# Fitting a nanobody to the strand and acidic helix of emfourin

A binder at this site on emfourin, a protealysin inhibitor from Nocardia, has to satisfy two kinds of surface at once. One is an exposed beta strand, with backbone groups available for hydrogen bonding. The other is a short helical stretch where acidic side chains sit among leucines. Burying those acids costs them their water, so whatever covers them has to offer something in return.

The target sequence: MATSDVHLEFRRSGGLAGIEMTTSVDARDLPPEQAPVITDLLNDTLLEQDTPAHRPPIPDQFDYELTVTDGHRTSTYHWTDMQIPDAVQPLIAELAERSEPDPAT

The starting nanobody: EVQLVESGGGLVQPGGSLRLSCAASGFTVSDYTTAWFRQAPGKEREFVAESRRRGVLSYGASVVGRFTMSRDDSKNTVYLQMNSLRAEDTAVYYCAAKSSGLRSAPYDYWGQGTLVTVSS

Computed backbone of the complex, before any changes:
């Protein structure tokens, strides 16, 4: 499945400061090594194949929301820090690095 | 035996709202991928919404922002809240389920459908 027309909306919320951090980016503008991860999210294969056992929650965790739009469907994923699948961690790290404070906060 | 029974269809005015229900038996809705599809006369069946095992929700482009899928695990029932209805939403709405999380996997179980008519 081609990822060239995929759009990602990333949001991280929670933590002590209560500031929401957001990123809006097209998949084509991300490093090419992220394309297989995005494809697997669209096909839901990562959660079926590689997801480790649930990690226990900890206080003051961040909440993550990733919205993926491919022109036909919009899918929204929700995780806490401890719930992010290992295969998805590099993508989340990339999106968090690019993130900026939400102007509406 | 797996069964899906839709209800809640009817006649509604444009701009109105309607909630569809799908009561499931023979499986636990939180363990399966459940979805709503619709078929208007003379058109192919169209994806509306799905809920995957870990609570991932997906919506078709034509309904995103207007429709909300949810579930009640205590009643083993999934719902489709339809807001801001339009004439083009007129269709028979079907509940479906599959055990696979793969997007490409076919849906194995289907309900009988419930008719939604949006008309002034």
């Amino acid at each position: 499945m081609a990822t060239s027309d995929v759009h990602l909306e990333f949001r991280r919320s929670g933590g002590l400061a209560g500031i929401e951090m957001t990123t809006s980016v097209d998949a084509r503008d991300l490093p090419p090594e992220q394309a297989p991860v995005i494809t697997d999210l669209l096909n839901d294969t990562l959660l079926e194949q590689d997801t480790p056992a649930h990690r226990p929650p900890i206080p003051d965790q961040f909440d993550y929301e990733l919205t993926v739009t491919d022109g036909h469907r919009t899918s929204t994923y929700h995780w806490t820090d401890m719930q992010i699948p290992d295969a998805v961690q590099p993508l989340i790290a990339e999106l968090a690095e690019r993130s900026e404070p939400d102007p509406a906060t | 035996e797996v069964q899906l029974v839709e209800s809640g269809g009817g006649l509604v005015q444009p701009g109105g709202s309607l909630r569809l229900s799908c009561a499931a038996s023979g499986f636990t809705v939180s363990d399966y991928t459940t979805a709503w599809f619709r078929q208007a006369p003379g058109k192919e069946r169209e994806f509306v919404a799905e809920s995957r095992r870990r609570g991932v929700l997906s919506y078709g482009a034509s309904v995103v922002g207007r429709f909300t899928m949810s579930r009640d695990d205590s009643k083993n029932t999934v719902y489709l809240q339809m807001n801001s209805l339009r004439a083009e939403d007129t269709a028979v709405y079907y509940c479906a389920a599959k055990s696979s999380g793969l997007r490409s996997a076919p849906y194995d179980y289907w309900g009988q459908g419930t008719l939604v008519t949006v008309s002034s």

Residues are numbered sequentially along each chain, with no antibody numbering scheme. Nothing was measured in a lab: every structure was computed, and every effect is a model's prediction.

In the starting model, the binder's L57, Y59 and A61 made backbone hydrogen bonds with the target's T76, T74 and H72. The CDR2 and CDR3 loops also reached the target's D44 to E48 stretch. Each trial made one binder substitution in the current lead, initially the starting design.

## CDR2 along the strand and beside D44

Trial 1 was S58R. The binder's S58, in CDR2, had hydrogen-bonded to the target's S75 and rested against it. Predicted affinity for the variant went down. The model could not place it with confidence, so there were no new contacts to read. A long, charged arginine may fit poorly where two strands run so close.

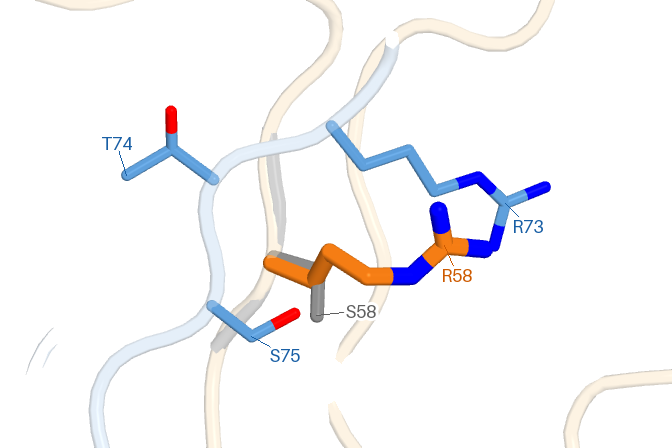
S58R laid onto the earlier design's pose near the target's R73, T74 and S75, with the old side chain gray, the new one orange and target residues blue. Dashes in these pictures mark polar contacts in a single prediction; the text counts only contacts that most of the models share.

Trial 2 was R52I, also in CDR2. The arginine had lain against the target's D44, formed a salt bridge with it and hydrogen-bonded to Y77. The bottom line was poorer predicted binding, again without a reliable pose. Isoleucine is branched and nonpolar, and probably made an awkward neighbor for an aspartate.

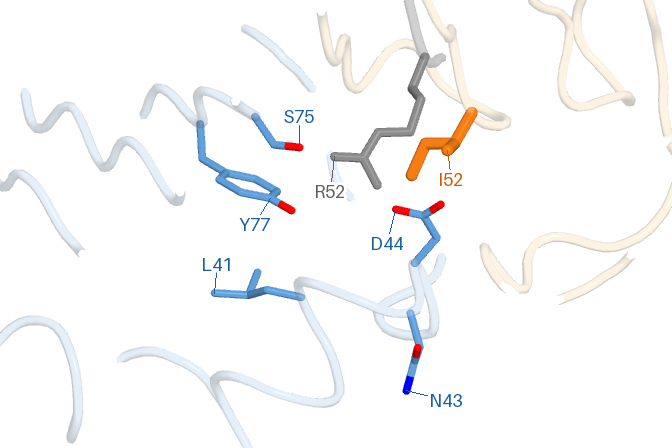
R52I among the target's L41, N43, D44, S75 and Y77.

## CDR3 against the helix

Trial 3, L102R, replaced a CDR3 leucine that had rested on the target's T45. The prediction was no gain, no loss. The arginine only grazed the target's N43, D44, T45 and E48, apparently too loosely for its charge to matter. Elsewhere, the binder's E50 came close to the target's similarly charged D44.

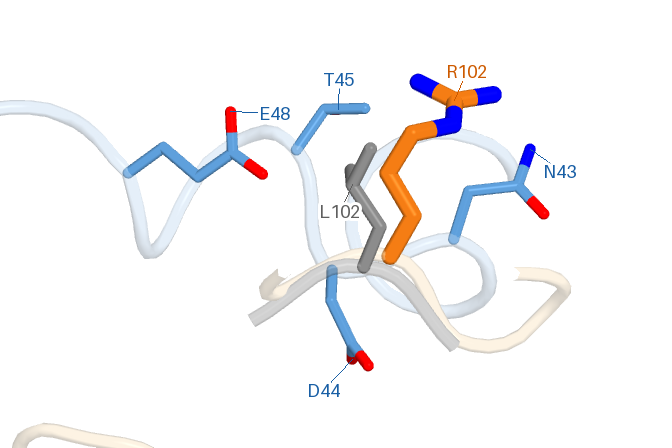
L102R beside the target's N43, D44, T45 and E48.

Trial 4 was G101S, at a CDR3 glycine that had brushed the target's N43, D44 and E48. Predicted affinity stayed the same. The serine hydrogen-bonded to E48, but such a bond may do little more than replace one to water. The starting design remained the current lead.

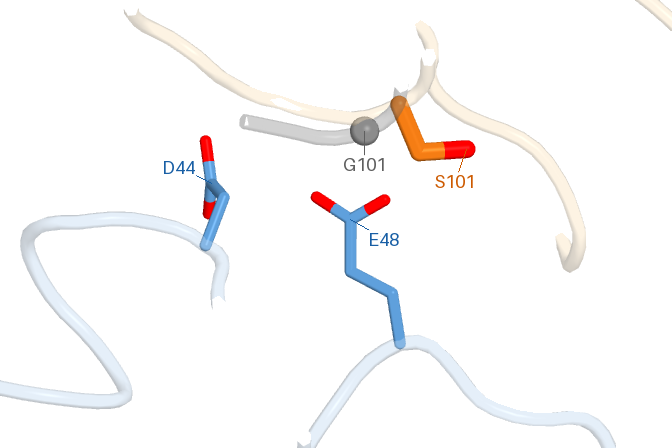
G101S with the target's D44 and E48.

## CDR2 between the helix and the strand

Trial 5, R52Q, replaced the binder arginine that bonded to the target's D44 and Y77. On balance, modelled binding was unaffected. Glutamine still lay against D44 but made neither the salt bridge nor the hydrogen bond. This suggested that a neutral polar residue could serve here as well as a charged one.

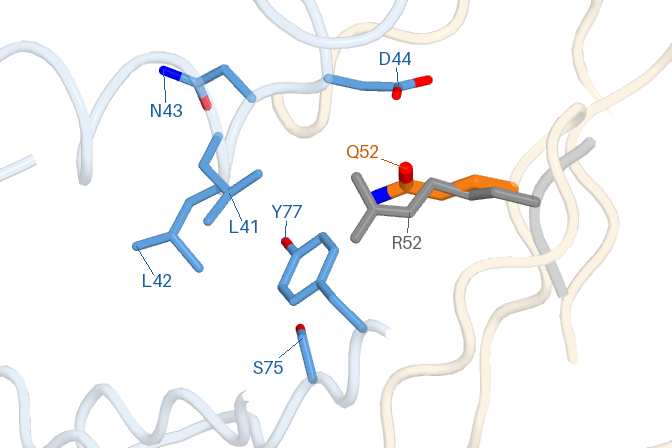
R52Q among the target's L41, L42, N43, D44, S75 and Y77.

Trial 6 was R52H, replacing the same arginine and its links to the target's D44 and Y77. This variant was a keeper, predicted to bind far better, and it became the current lead. The histidine sat against the target's D44 and L47 and hydrogen-bonded to E48. The binder's V56 also reached L47, and its R103 bonded to the backbone of the target's L42, although its E50 moved near D44.

Histidine's compact ring plausibly suited this mixed surface, offering a flat face to the leucine and polar nitrogens to the acids. Isoleucine lacked the polarity, while arginine and glutamine lacked the ring.

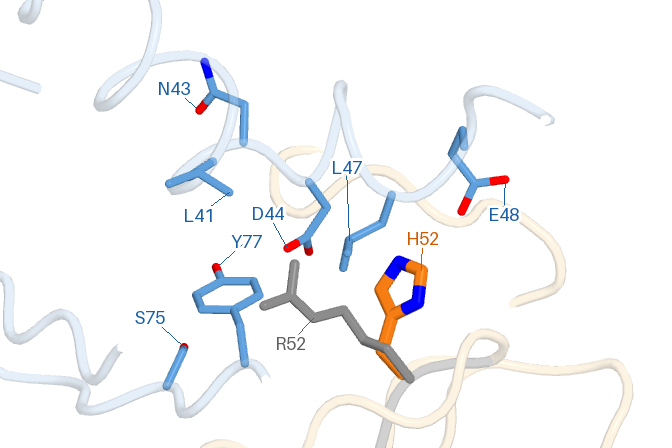
R52H among the target's L41, N43, D44, L47, E48, S75 and Y77.

Trial 7 was Y59I, at a CDR2 tyrosine whose backbone had paired with the target's T74. Predicted affinity went up, making R52H/Y59I the current lead. Isoleucine kept the pairing, and the binder's R103 gained a backbone hydrogen bond to the target's D44. The contacts at position 59 did not explain the gain, though beta-branched residues favor strand geometry and may have steadied the backbone.

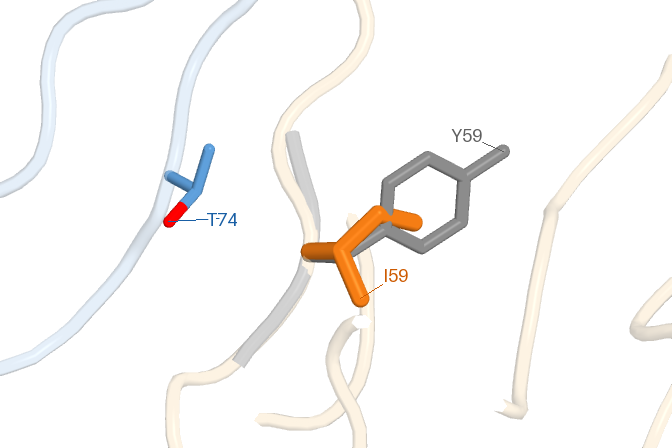
Y59I opposite the target's T74.

## The helix face and the paired strand

Trial 8 applied G101S to the current lead, where the binder's glycine lightly touched the target's D44 and E48. This time the verdict was poorer predicted binding. Serine pressed against the target's L47 and E48 and made a backbone hydrogen bond to E48, which the binder's S100 and L102 also engaged. However, the binder's H52 lost its bond to E48, and its R103 lost the backbone bond to D44.

The same substitution had been neutral in the starting design. One reading is that histidine, now occupying this patch, left less room for a neighbor.

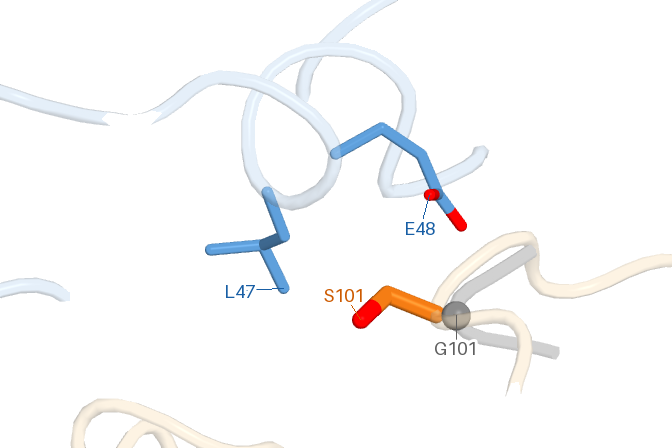
G101S against the target's L47 and E48.

Trial 9 revisited L102R, with the binder's leucine now only skimming the target's N43, D44, T45 and E48. The model saw neither gain nor loss. Arginine skimmed the same residues, as expected for a position on the rim of the interface.

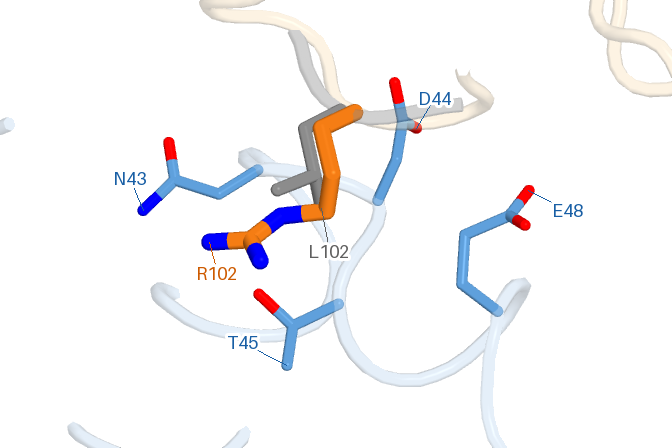
L102R near the target's N43, D44, T45 and E48.

Trial 10, R53K, changed a CDR2 arginine that had formed a salt bridge with the target's E48. Computed affinity held level. Lysine made only glancing contact with E48, and the binder's H52 lost its hydrogen bond to that residue. Evidently neither interaction was indispensable in the model.

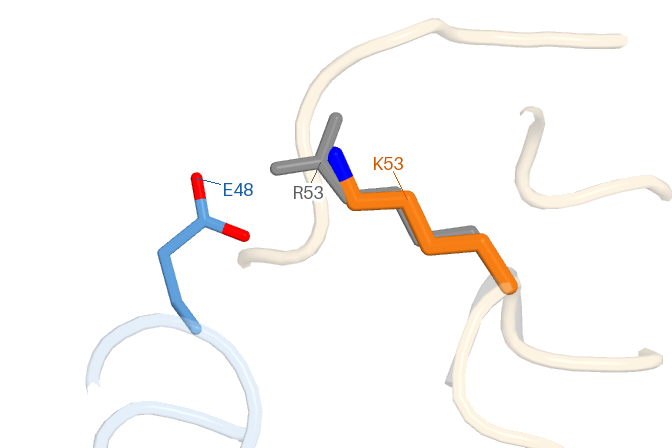
R53K beside the target's E48.

Trial 11 was I59L, at the binder isoleucine whose backbone paired with the target's T74. The upshot was weaker predicted binding. The pairing survived, and the binder's S58 gained contact with the target's R73, so the contacts did not account for the drop. Leucine generally favors strands less than isoleucine or tyrosine, which may have contributed.

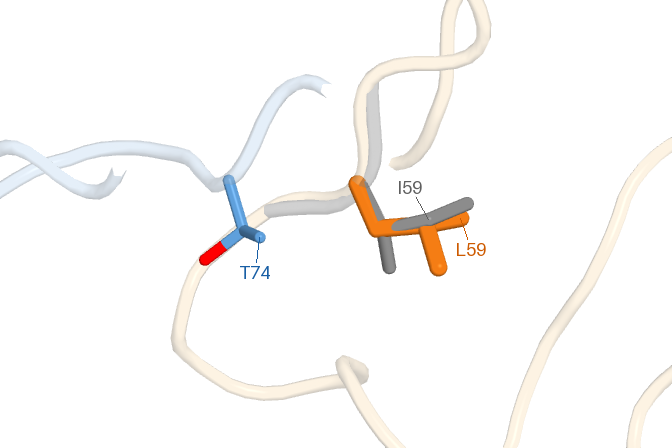
I59L opposite the target's T74.

## CDR3 facing E48

Trial 12 was G101R, at the binder glycine that sat lightly against the target's D44 and E48. The variant was dropped, as it was predicted to bind far worse. Arginine lay against E48 without forming a salt bridge, and the binder's R103 gained a hydrogen bond to the target's S75. The bulky side chain may have shifted the loop.

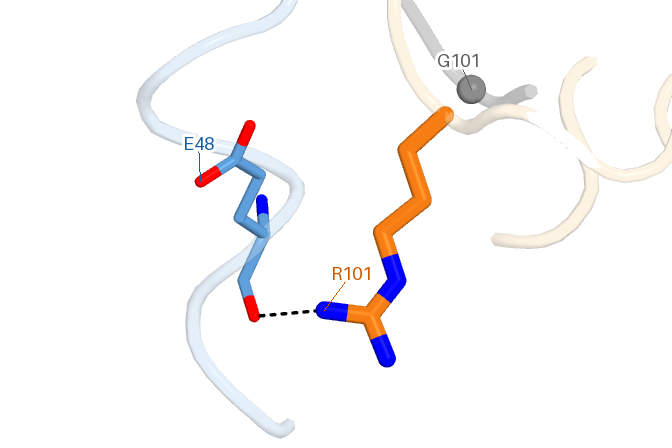
G101R against the target's E48.

Trial 13, G101K, put lysine in place of that glycine beside the target's D44 and E48. Predicted affinity fell sharply. Lysine lay against E48 and did form a salt bridge, while the binder's R103 gained a salt bridge to the target's D44 and a hydrogen bond to S75. But the binder's R53 lost its bridge to E48, its R54 left the target's L47, and its R103 lost the backbone bond to D44. The new charge pairs seemed to come at the expense of the existing fit.

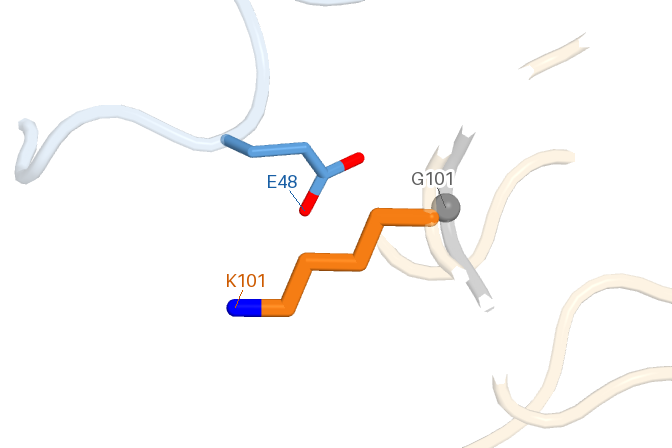
G101K against the target's E48.

Trial 14 was G101F, again replacing the glycine that grazed the target's D44 and E48. The bottom line was poorer modelled binding. The ring covered the target's L47 and E48, and the binder's H52 and R53 both lost their bonds to E48. The binder's R54 found the target's D50 and E48 backbone, and its R103 reached L42, but these contacts apparently did not make up for the crowding.

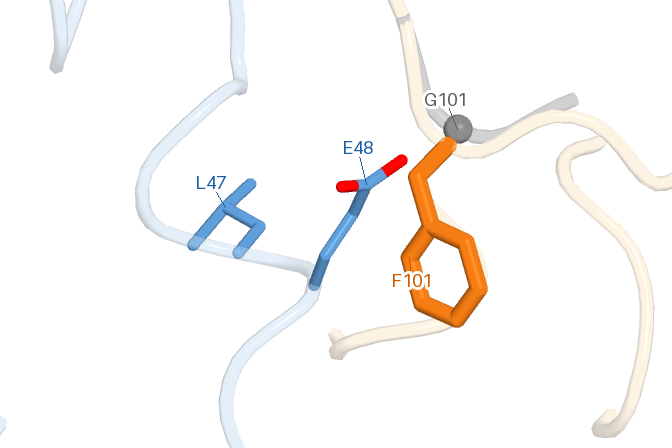
G101F against the target's L47 and E48.

Trial 15, G101H, placed histidine at the same lightly touching glycine. This variant was set aside, with weaker binding predicted. The ring rested on the target's E48, and the binder's H52 lost its hydrogen bond there. Every side chain tried at position 101 had hurt the current lead, suggesting a need for glycine's small size or backbone flexibility.

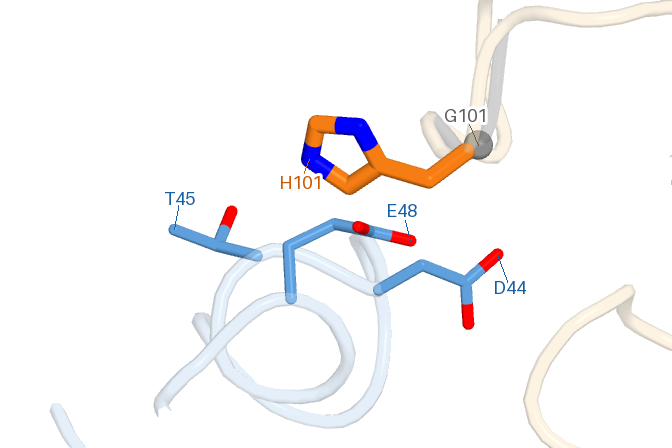
G101H near the target's D44, T45 and E48.

## The charged side chains of CDR2

Trial 16 was R53H, at the binder arginine salt-bridged to the target's E48. Predicted affinity was essentially unchanged. Histidine hydrogen-bonded to E48 instead, and the binder's L102 settled against that glutamate. Position 53 appeared to tolerate several polar side chains.

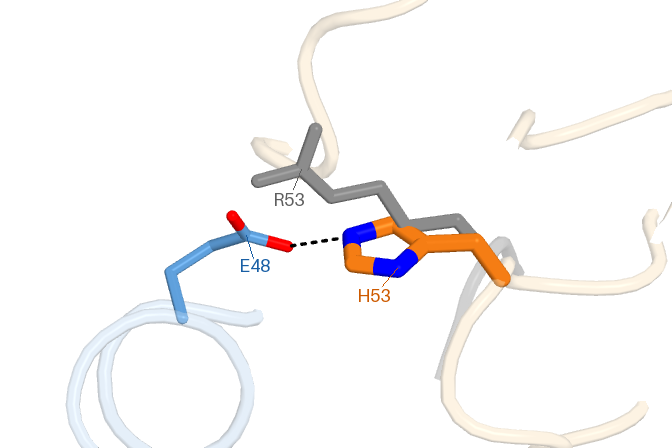
R53H beside the target's E48.

Trial 17, R54Y, replaced a binder arginine that had lain against the target's L47 and hydrogen-bonded to its backbone. The net result was poorer predicted binding. Tyrosine spread across the target's L47, E48 and T51, and the binder's L102 met E48. However, the bond to L47 disappeared, as did the backbone bond from the binder's R103 to D44. Broader contact probably could not replace arginine's hydrogen bonding or its charge near an acidic surface.

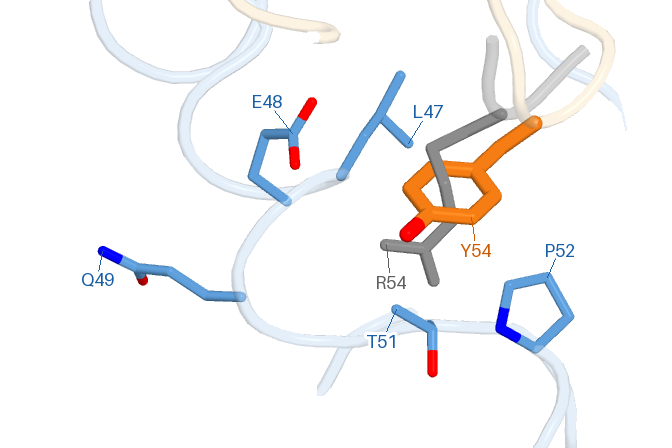
R54Y among the target's L47, E48, Q49, T51 and P52.

Trial 18 was E50Q. The binder's glutamate had formed a salt bridge with the target's R73 while sitting near the like charge of D44. The variant came out even in the prediction. Glutamine made only faint contact with either residue, so the lost attraction and relieved repulsion may have cancelled. The binder's L102 gained contact with the target's E48, and its R103 lost the backbone bond to D44.

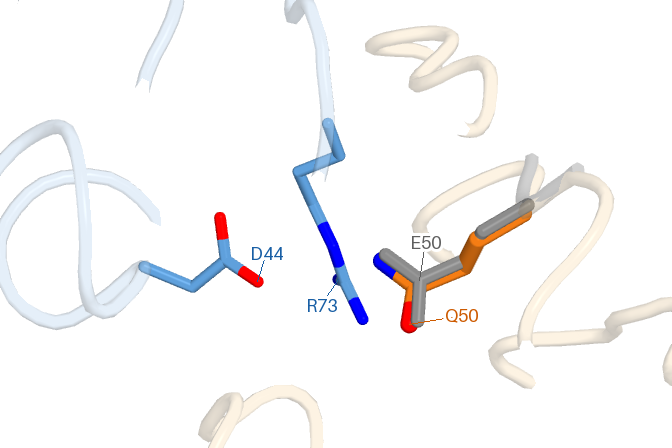
E50Q with the target's D44 and R73.

## The whole interface

The best design overall was R52H/Y59I. It was predicted to bind far better than the start, with moderate confidence in the modelled interface.

Its sequence: EVQLVESGGGLVQPGGSLRLSCAASGFTVSDYTTAWFRQAPGKEREFVAESHRRGVLSIGASVVGRFTMSRDDSKNTVYLQMNSLRAEDTAVYYCAAKSSGLRSAPYDYWGQGTLVTVSS

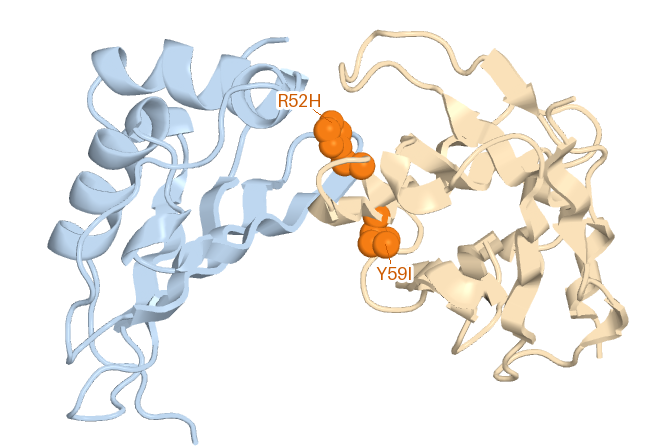
The final complex, with the target pale blue, the binder pale orange and the side chains that differ from the start as orange spheres.

Along the target's strand, the predictions favored backbone pairing from binder positions 57, 59 and 61 to T76, T74 and H72. They preferred serine to arginine at 58, and isoleucine to tyrosine or leucine at 59. The binder's F47, E50 and R103 surrounded the target's R73, with R103 also salt-bridging D70 and bonding to N43 and D44. Of those three, only E50 was varied, and glutamine did about as well.

At the helix, the predictions favored histidine at binder position 52, against the target's D44, L47 and E48, with the binder's V56 and R54 also covering L47. Positions 53 and 102 accepted the alternatives tried. The changes to avoid were a branched hydrophobe at 52, tyrosine at 54 and, with histidine at 52, any side chain tried at 101, especially arginine or lysine. Acidic as this patch was, the models favored a compact polar fit over extra positive charge.